Substitutions in a minibinder against a DUF2283 protein

The target was the DUF2283 domain-containing protein from Candidatus Methanodesulfokores washburnensis.

Target sequence: MVQKTDTLLKIDVEGLLRTIEERYRINIPRKVVMMDYDEETGSLFIKFMHEDIAEGEPTEDGLVIFHFSRNGDIVAVEITDISLL

Starting binder: QELFYLADVKVKYLPNSFRIEFDDDIASRVTRLEFEEDKRLRIFLRDGVLEVDLDESGDIESARWRDYNQ

The predicted pose of the binder on its target:
Amino acid sequence: MVQKTDTLLKIDVEGLLRTIEERYRINIPRKVVMMDYDEETGSLFIKFMHEDIAEGEPTEDGLVIFHFSRNGDIVAVEITDISLL
Amino acid sequence: QELFYLADVKVKYLPNSFRIEFDDDIASRVTRLEFEEDKRLRIFLRDGVLEVDLDESGDIESARWRDYNQ
């Protein structure tokens, strides 16, 4: 849910999170504490809580990595290229 | 109001990327972003828009709140 025009980048955060929930049958927190976007790759990292990441699990299709805390809470999602969602 | 909004968000813009840190007060309300390459970031919340102008270093120069027009 990213549109690139001449001088404008649009990121539909809520739409991306809903797409991920539907595709991977998982519940994602709606509290966004940090985002990191890489324009060269289209990679978007969205962090939901301040806890440290203990483990990452890539999806079978390679489009998303889910990052979990030691307690098993979802801390962040990493989208390899948001244009592919 | 301006000082409060400047404290709610930290932005660092780099040539190939950006990072935005949201204060807990607004973290649950973020829906989408629009970023104009020159200097303007719009952070859309459920109840309005936080418009942020960045300086040449990519740091926040000013911020203002706009309620959604019904």

All structures and binding outcomes here were computed, and none was measured in the lab.

The first step changed the binder's isoleucine 20 to valine, and predicted affinity matched that of the starting design. This second-strand residue made a backbone hydrogen bond with target Met35, which valine kept. Both side chains are β-branched and suit a strand, so the missing carbon probably mattered little. The starting sequence remained the working design.

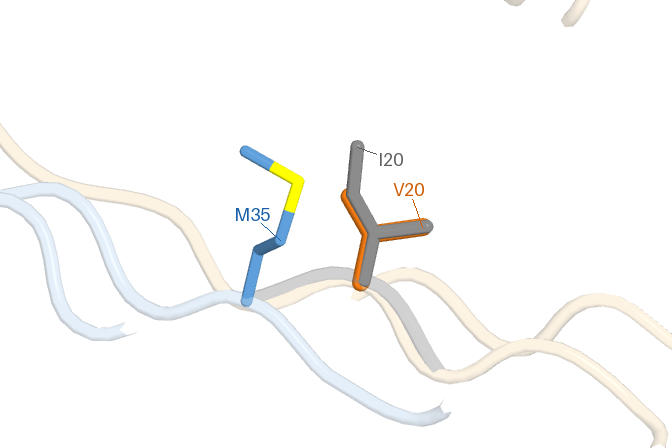
Isoleucine 20 to valine beside target Met35, with the old side chain gray, the new one orange and target residues blue. Here and below, any dashes link polar atoms that lie close in one sampled model; the description keeps to bonds found in a majority of the models.

Asparagine 16 to glycine was predicted to weaken binding greatly. In its loop, binder Asn16 had hydrogen-bonded to and packed against target Glu40. Glycine kept only the backbone bond to target Glu39, and a salt bridge between binder Arg46 and target Glu14 also disappeared. Either loss could have contributed, and the substitution was dropped.

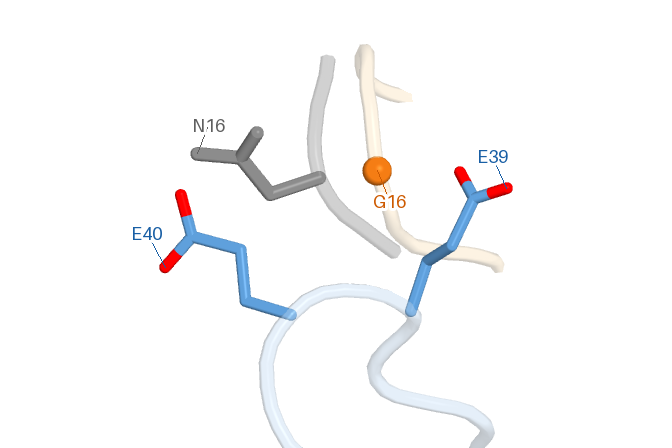
Asparagine 16 to glycine, with target Glu39 and Glu40.

With aspartate 24 changed to glutamate and glutamate 37 to tryptophan, expected affinity fell sharply. Both were loop positions. Binder Asp24 had formed a salt bridge with target Lys31 and a hydrogen bond with His50, while binder Glu37 lay against target Thr7, bonded backbone to backbone. The variant could not be placed reliably, and neither substitution could be blamed alone.

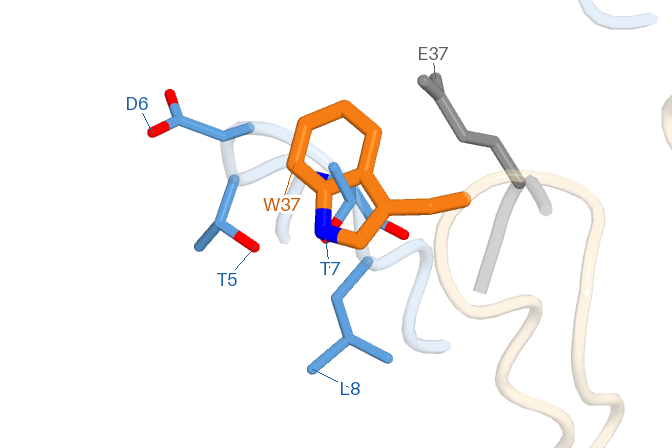
Glutamate 37 to tryptophan, laid onto the earlier design's pose, near target Asp6, Thr7 and Leu8.

Serine 28 to leucine, together with arginine 32 to lysine, greatly weakened modelled binding. Binder Ser28, in a loop, had only grazed target Arg30 and Lys31, and binder Arg32, in the third strand, had been just as loosely associated with target Ile11 to Val13. No trustworthy complex emerged, and such slight contacts did not explain why.

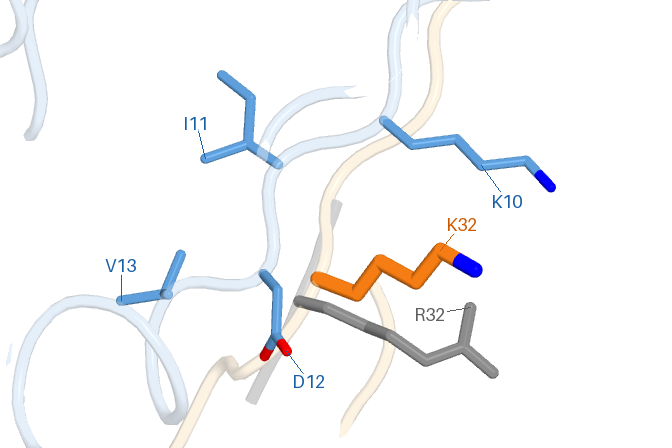
Arginine 32 to lysine, laid onto the earlier design's pose, near target Lys10, Ile11, Asp12 and Val13.

Arginine 46 to glutamine was a probable impairment. The neutral loop residue could not replace arginine's salt bridge with target Glu14. Elsewhere, binder residues 28 and 29 gained contacts, but binder Phe18 and Phe22 lost packing on target Leu9 and Met35, and binder Asp24 lost its salt bridge. The cost may therefore have been spread across the interface, and arginine stayed.

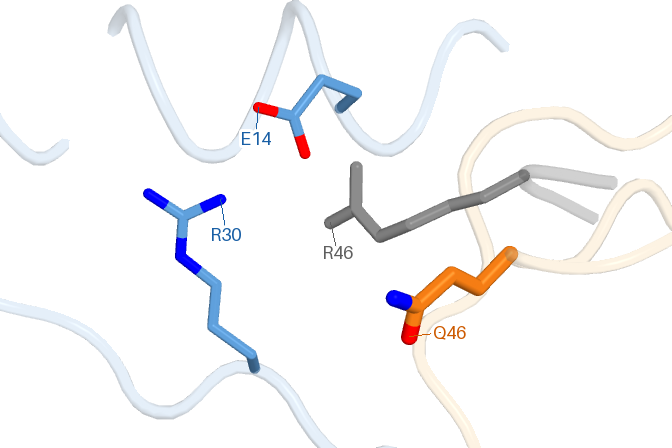
Arginine 46 to glutamine, with target Glu14 and Arg30.

The binder carrying serine 28 to tryptophan fell far short of the working design in predicted binding. Despite its size, tryptophan hardly engaged target Arg30 and Lys31 either. Binder Leu33 gained packing on target Val13, but the Arg46 salt bridge and the contact of binder Phe18 with target Leu9 were lost. Bulk in this loop may have disturbed the fit, a reading also compatible with the leucine variant.

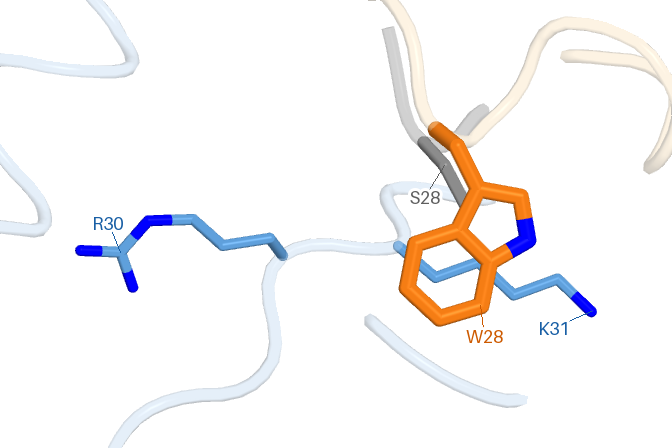
Serine 28 to tryptophan, with target Arg30 and Lys31.

Compared with the working design, phenylalanine 35 to aspartate showed a large loss of predicted affinity. Binder Phe35, in the third strand, had both packed on target Leu9 and paired with its backbone. The variant had no dependable pose. Aspartate is a poor strand former, and its charge was probably unwelcome beside a hydrophobic side chain.

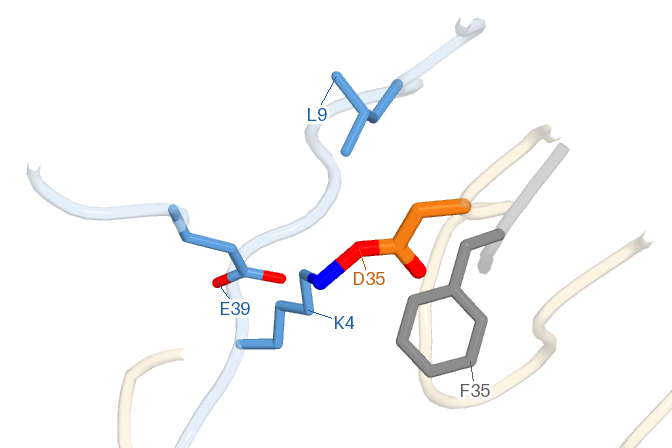
Phenylalanine 35 to aspartate, with target Lys4, Leu9 and Glu39.

Phenylalanine 18 to leucine was predicted to strengthen binding. The second-strand ring had packed on target Leu9, Ile11 and Tyr37, whereas leucine kept only the backbone bond to Tyr37. New packing appeared elsewhere, however: binder Tyr13 on target Glu39, binder Phe22 on target Met34, and binder Leu33 on target Ile11. The smaller side chain may have let its neighbours settle closer. This became the working design.

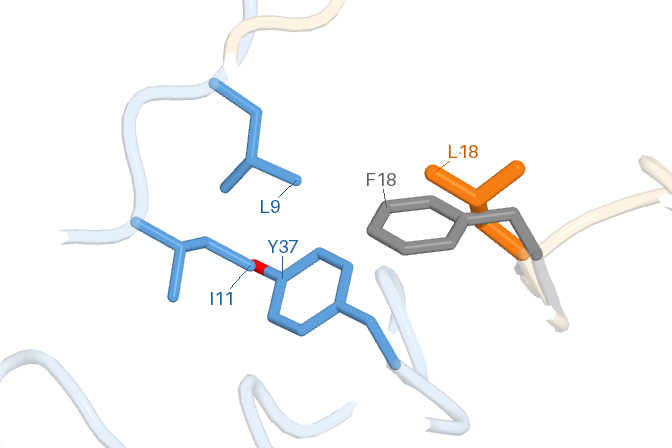
Phenylalanine 18 to leucine, with target Leu9, Ile11 and Tyr37.

With arginine 19 changed to histidine and aspartate 67 to proline, expected affinity rose. Binder Arg19, salt-bridged to target Asp36 at the start, now only skimmed that strand. Histidine hydrogen-bonded to Asp36 and packed on target Met34, which binder Glu21 ceased to do. Position 67, in the sixth strand, made no stable target contact before or after. The histidine offered the likelier explanation, but was not tested alone. Both substitutions entered the working design.

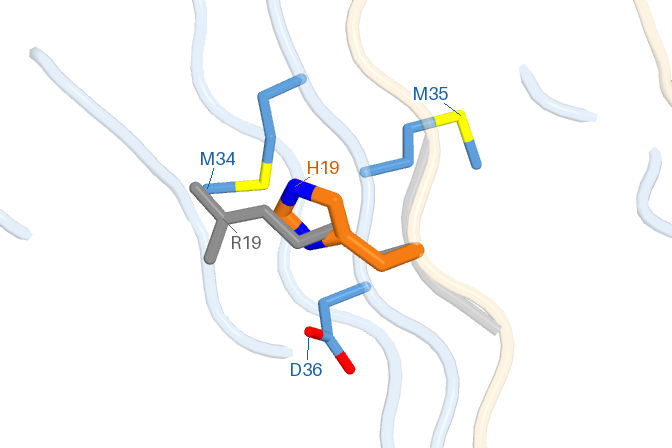
Arginine 19 to histidine, with target Met34, Met35 and Asp36.

Leucine 14 to serine, combined with serine 17 to arginine, had no appreciable effect on modelled binding. Position 14, in the first strand, stayed clear of the target. In the second strand, arginine went well beyond serine's glancing contact and formed salt bridges with target Asp36 and Asp38. The charges were complementary, but the pair brought no net benefit and was not kept.

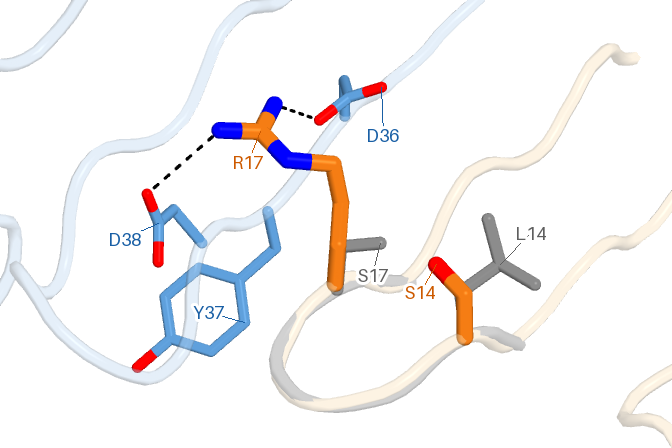
Serine 17 to arginine and leucine 14 to serine, with target Asp36, Tyr37 and Asp38.

Phenylalanine 35 to leucine was probably neutral for binding. Leucine gave up the packing on target Leu9 but kept the backbone bond and added one to target Leu8, while binder Glu37 gained one to target Asp6. Set beside the aspartate result, this suggested that the position needed hydrophobic character more than a ring. The working design kept phenylalanine.

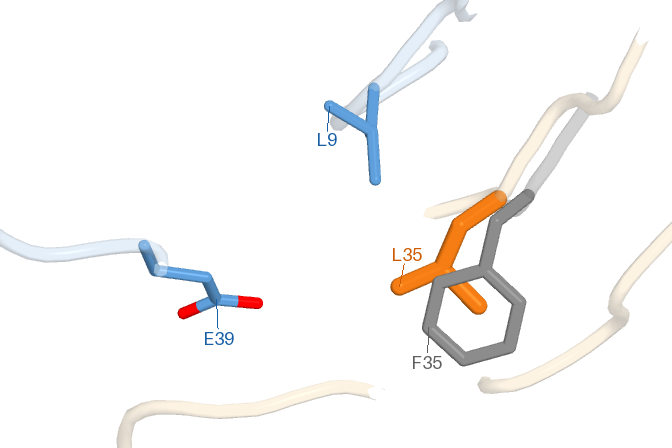
Phenylalanine 35 to leucine, with target Leu9 and Glu39.

The binder carrying serine 17 to arginine alone matched the working design in predicted binding. Arginine again packed on target Asp36 and formed a salt bridge with it, while binder Glu37 lost packing on target Asp6. Such an ion pair may barely repay the cost of stripping water from the charges and ordering a long side chain. Serine stayed.

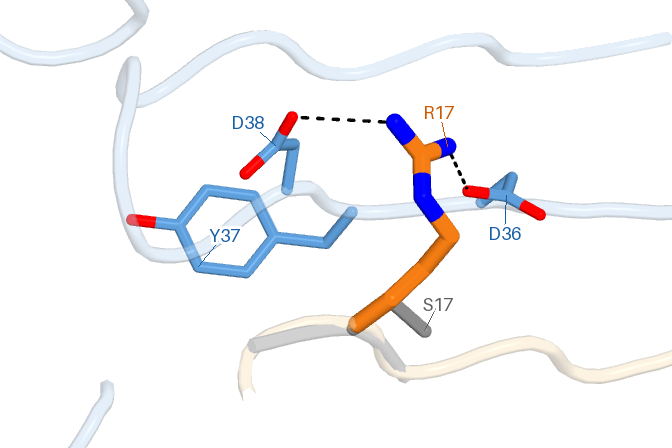
Serine 17 to arginine, with target Asp36, Tyr37 and Asp38.

Relative to the working design, leucine 33 to tyrosine showed a steep drop in predicted affinity. Binder Leu33, in the third strand, had paired with the backbone of target Ile11 and packed against both Ile11 and Met35. With tyrosine, no convincing binding mode was found. A larger ring tipped with a hydroxyl probably did not fit this hydrophobic site.

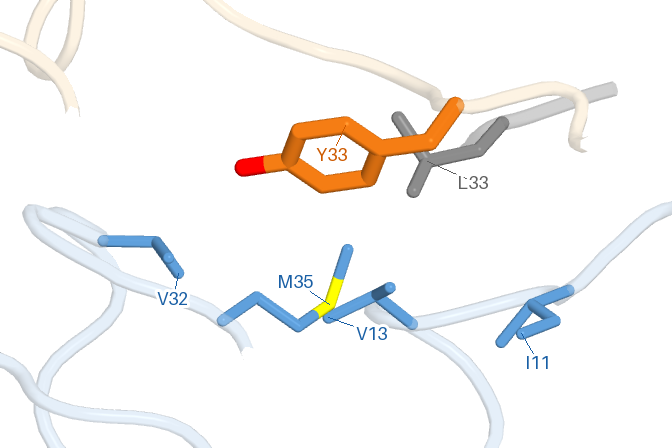
Leucine 33 to tyrosine, with target Ile11, Val13, Val32 and Met35.

Leucine 18 to valine with arginine 32 to histidine was predicted to weaken binding. Both new residues added packing, valine on target Tyr37 and histidine on target Lys10, and binder Glu21 and Phe35 gained contacts too. However, binder His19 lost its hydrogen bond to target Asp36, and binder Leu33 its packing on target Ile11. Those losses may have outweighed the gains, though the substitution responsible was not isolated. Neither was kept.

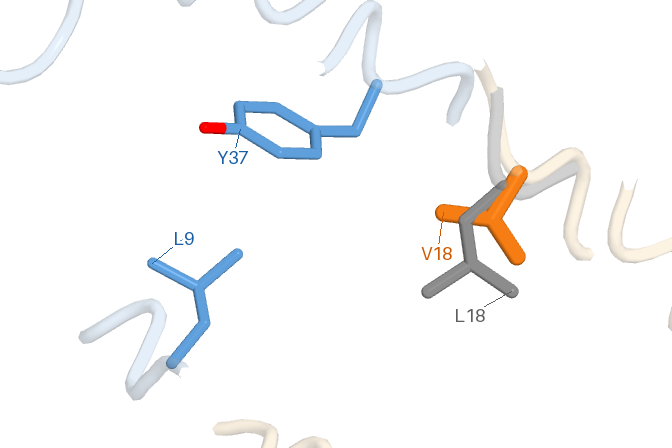
Leucine 18 to valine, with target Leu9 and Tyr37.

With phenylalanine 22 changed to histidine, expected affinity decreased severely. Binder Phe22, in the second strand, had covered the target's hydrophobic run of Val32, Val33, Met34 and Met35 and bonded to the backbone of Val33. The variant's placement was uncertain. Histidine's smaller, polar ring was presumably a poor partner for these valines and methionines.

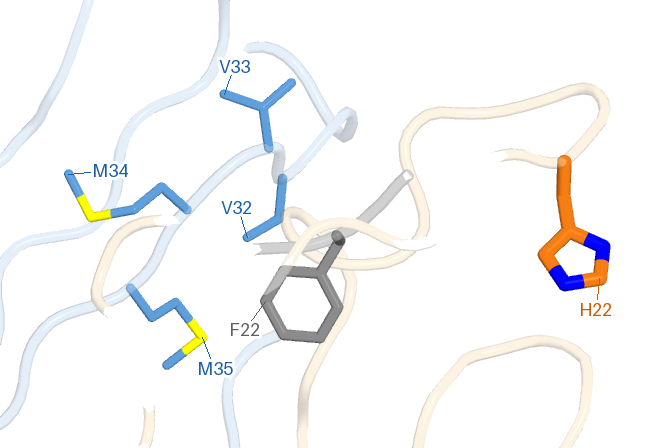
Phenylalanine 22 to histidine, laid onto the earlier design's pose, near target Val32, Val33, Met34 and Met35.

Serine 17 to arginine, paired with glutamate 37 to glycine, left modelled binding about the same. Arginine once more reached target Asp36. Glycine removed a negative charge close to target Asp6 and kept the backbone bond to target Thr7, but gave up glutamate's other contacts with those residues. Apparently better electrostatics did not pay off, and the working design stood.

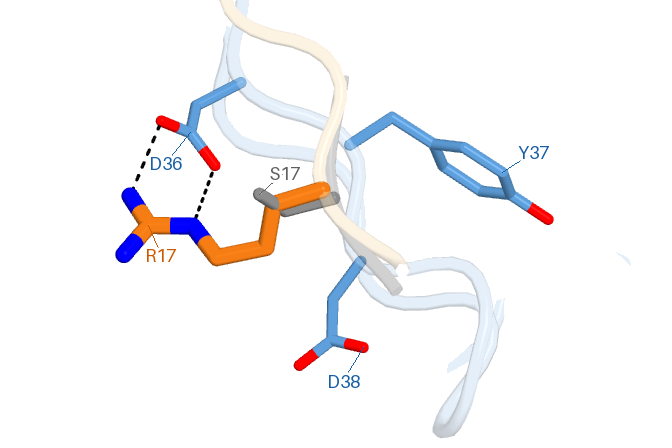
Serine 17 to arginine, from the paired variant, with target Asp36, Tyr37 and Asp38.

Isoleucine 20 to leucine with glutamate 34 to lysine was probably a major impairment. Leucine kept the backbone bond to target Met35 and now packed on it, but binder Phe22 lost its own packing there, and binder Tyr13 lost packing on target Glu39. In the third strand, lysine pressed against target Lys10, which glutamate had only brushed. Competition for Met35 or repulsion between the lysines could have been responsible, and both substitutions were discarded.

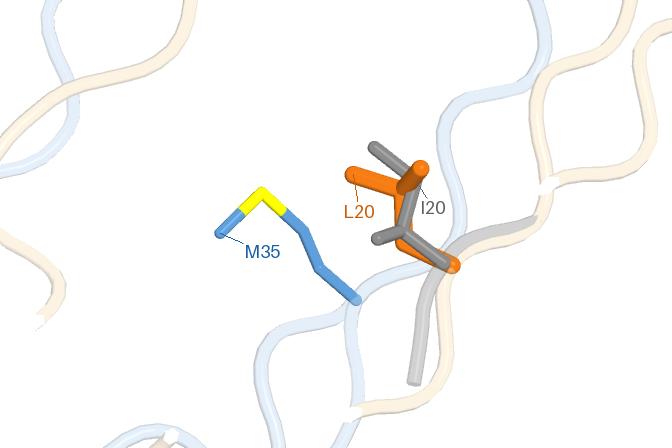
Isoleucine 20 to leucine, with target Met35.

The binder carrying glutamate 37 to glycine alone was level with the working design in predicted binding. The backbone bond to target Thr7 again survived. Relief from the like charge of target Asp6 may have balanced the lost side-chain contacts, or the side chain may simply have contributed little. Glutamate was retained.

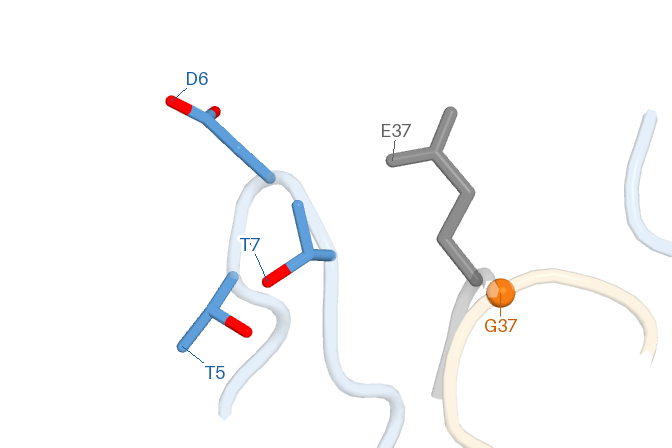
Glutamate 37 to glycine, with target Thr5, Asp6 and Thr7.

Compared with the working design, asparagine 16 to glycine this time showed no real change in predicted affinity. As before, glycine lost target Glu40 and kept the backbone bond to Glu39. Binder Tyr13 also let go of Glu39, while binder Glu37 gained a backbone bond to target Asp6. The earlier large penalty thus seemed to depend on the surrounding design, and the Glu40 contacts alone could not explain it. Asparagine stayed.

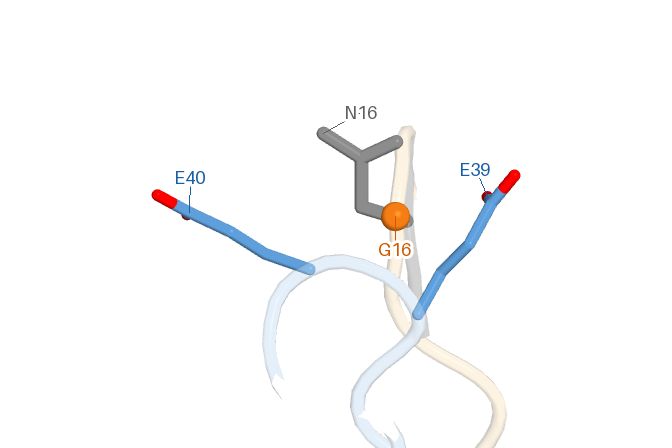
Asparagine 16 to glycine in the updated design, with target Glu39 and Glu40.

The best design carried phenylalanine 18 to leucine, arginine 19 to histidine and aspartate 67 to proline. It was predicted to bind far better than the start, with a confidently modelled interface.

Final binder: QELFYLADVKVKYLPNSLHIEFDDDIASRVTRLEFEEDKRLRIFLRDGVLEVDLDESGDIESARWRPYNQ

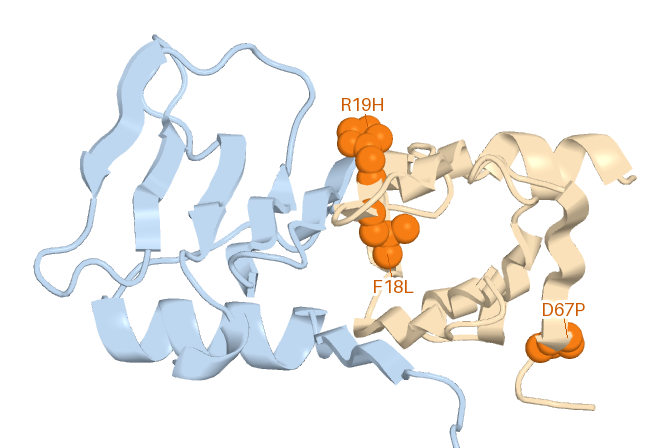
The final complex, with the target pale blue, the binder pale orange and the side chains that differ from the start as orange spheres.

The predictions favored a binder that paired backbones with two stretches of this target: binder residues 16 to 27 along target Val32 to Glu39, and binder residues 31 to 37 along target Thr7 to Glu14. Hydrophobic side chains of the right size appeared to carry the interface. The preferred binder residues were phenylalanine at 22 over the target's valines and methionines, leucine at 33 against target Ile11 and Met35, phenylalanine or leucine at 35, leucine at 18, and isoleucine or valine at 20.

Among polar binder residues, the predictions supported His19 facing target Asp36, though it was only tested alongside Pro67. They also gave reason to keep Asp24 by target Lys31 and His50, and Arg46, although its salt bridge was absent from the final model. Asn16 mattered in only one background, and neither arginine at 17 nor glycine at 37 added predicted affinity. The choices to avoid were histidine at 22, tyrosine at 33, aspartate at 35, bulk at 28 and, less certainly, a positive charge at 34 opposite target Lys10.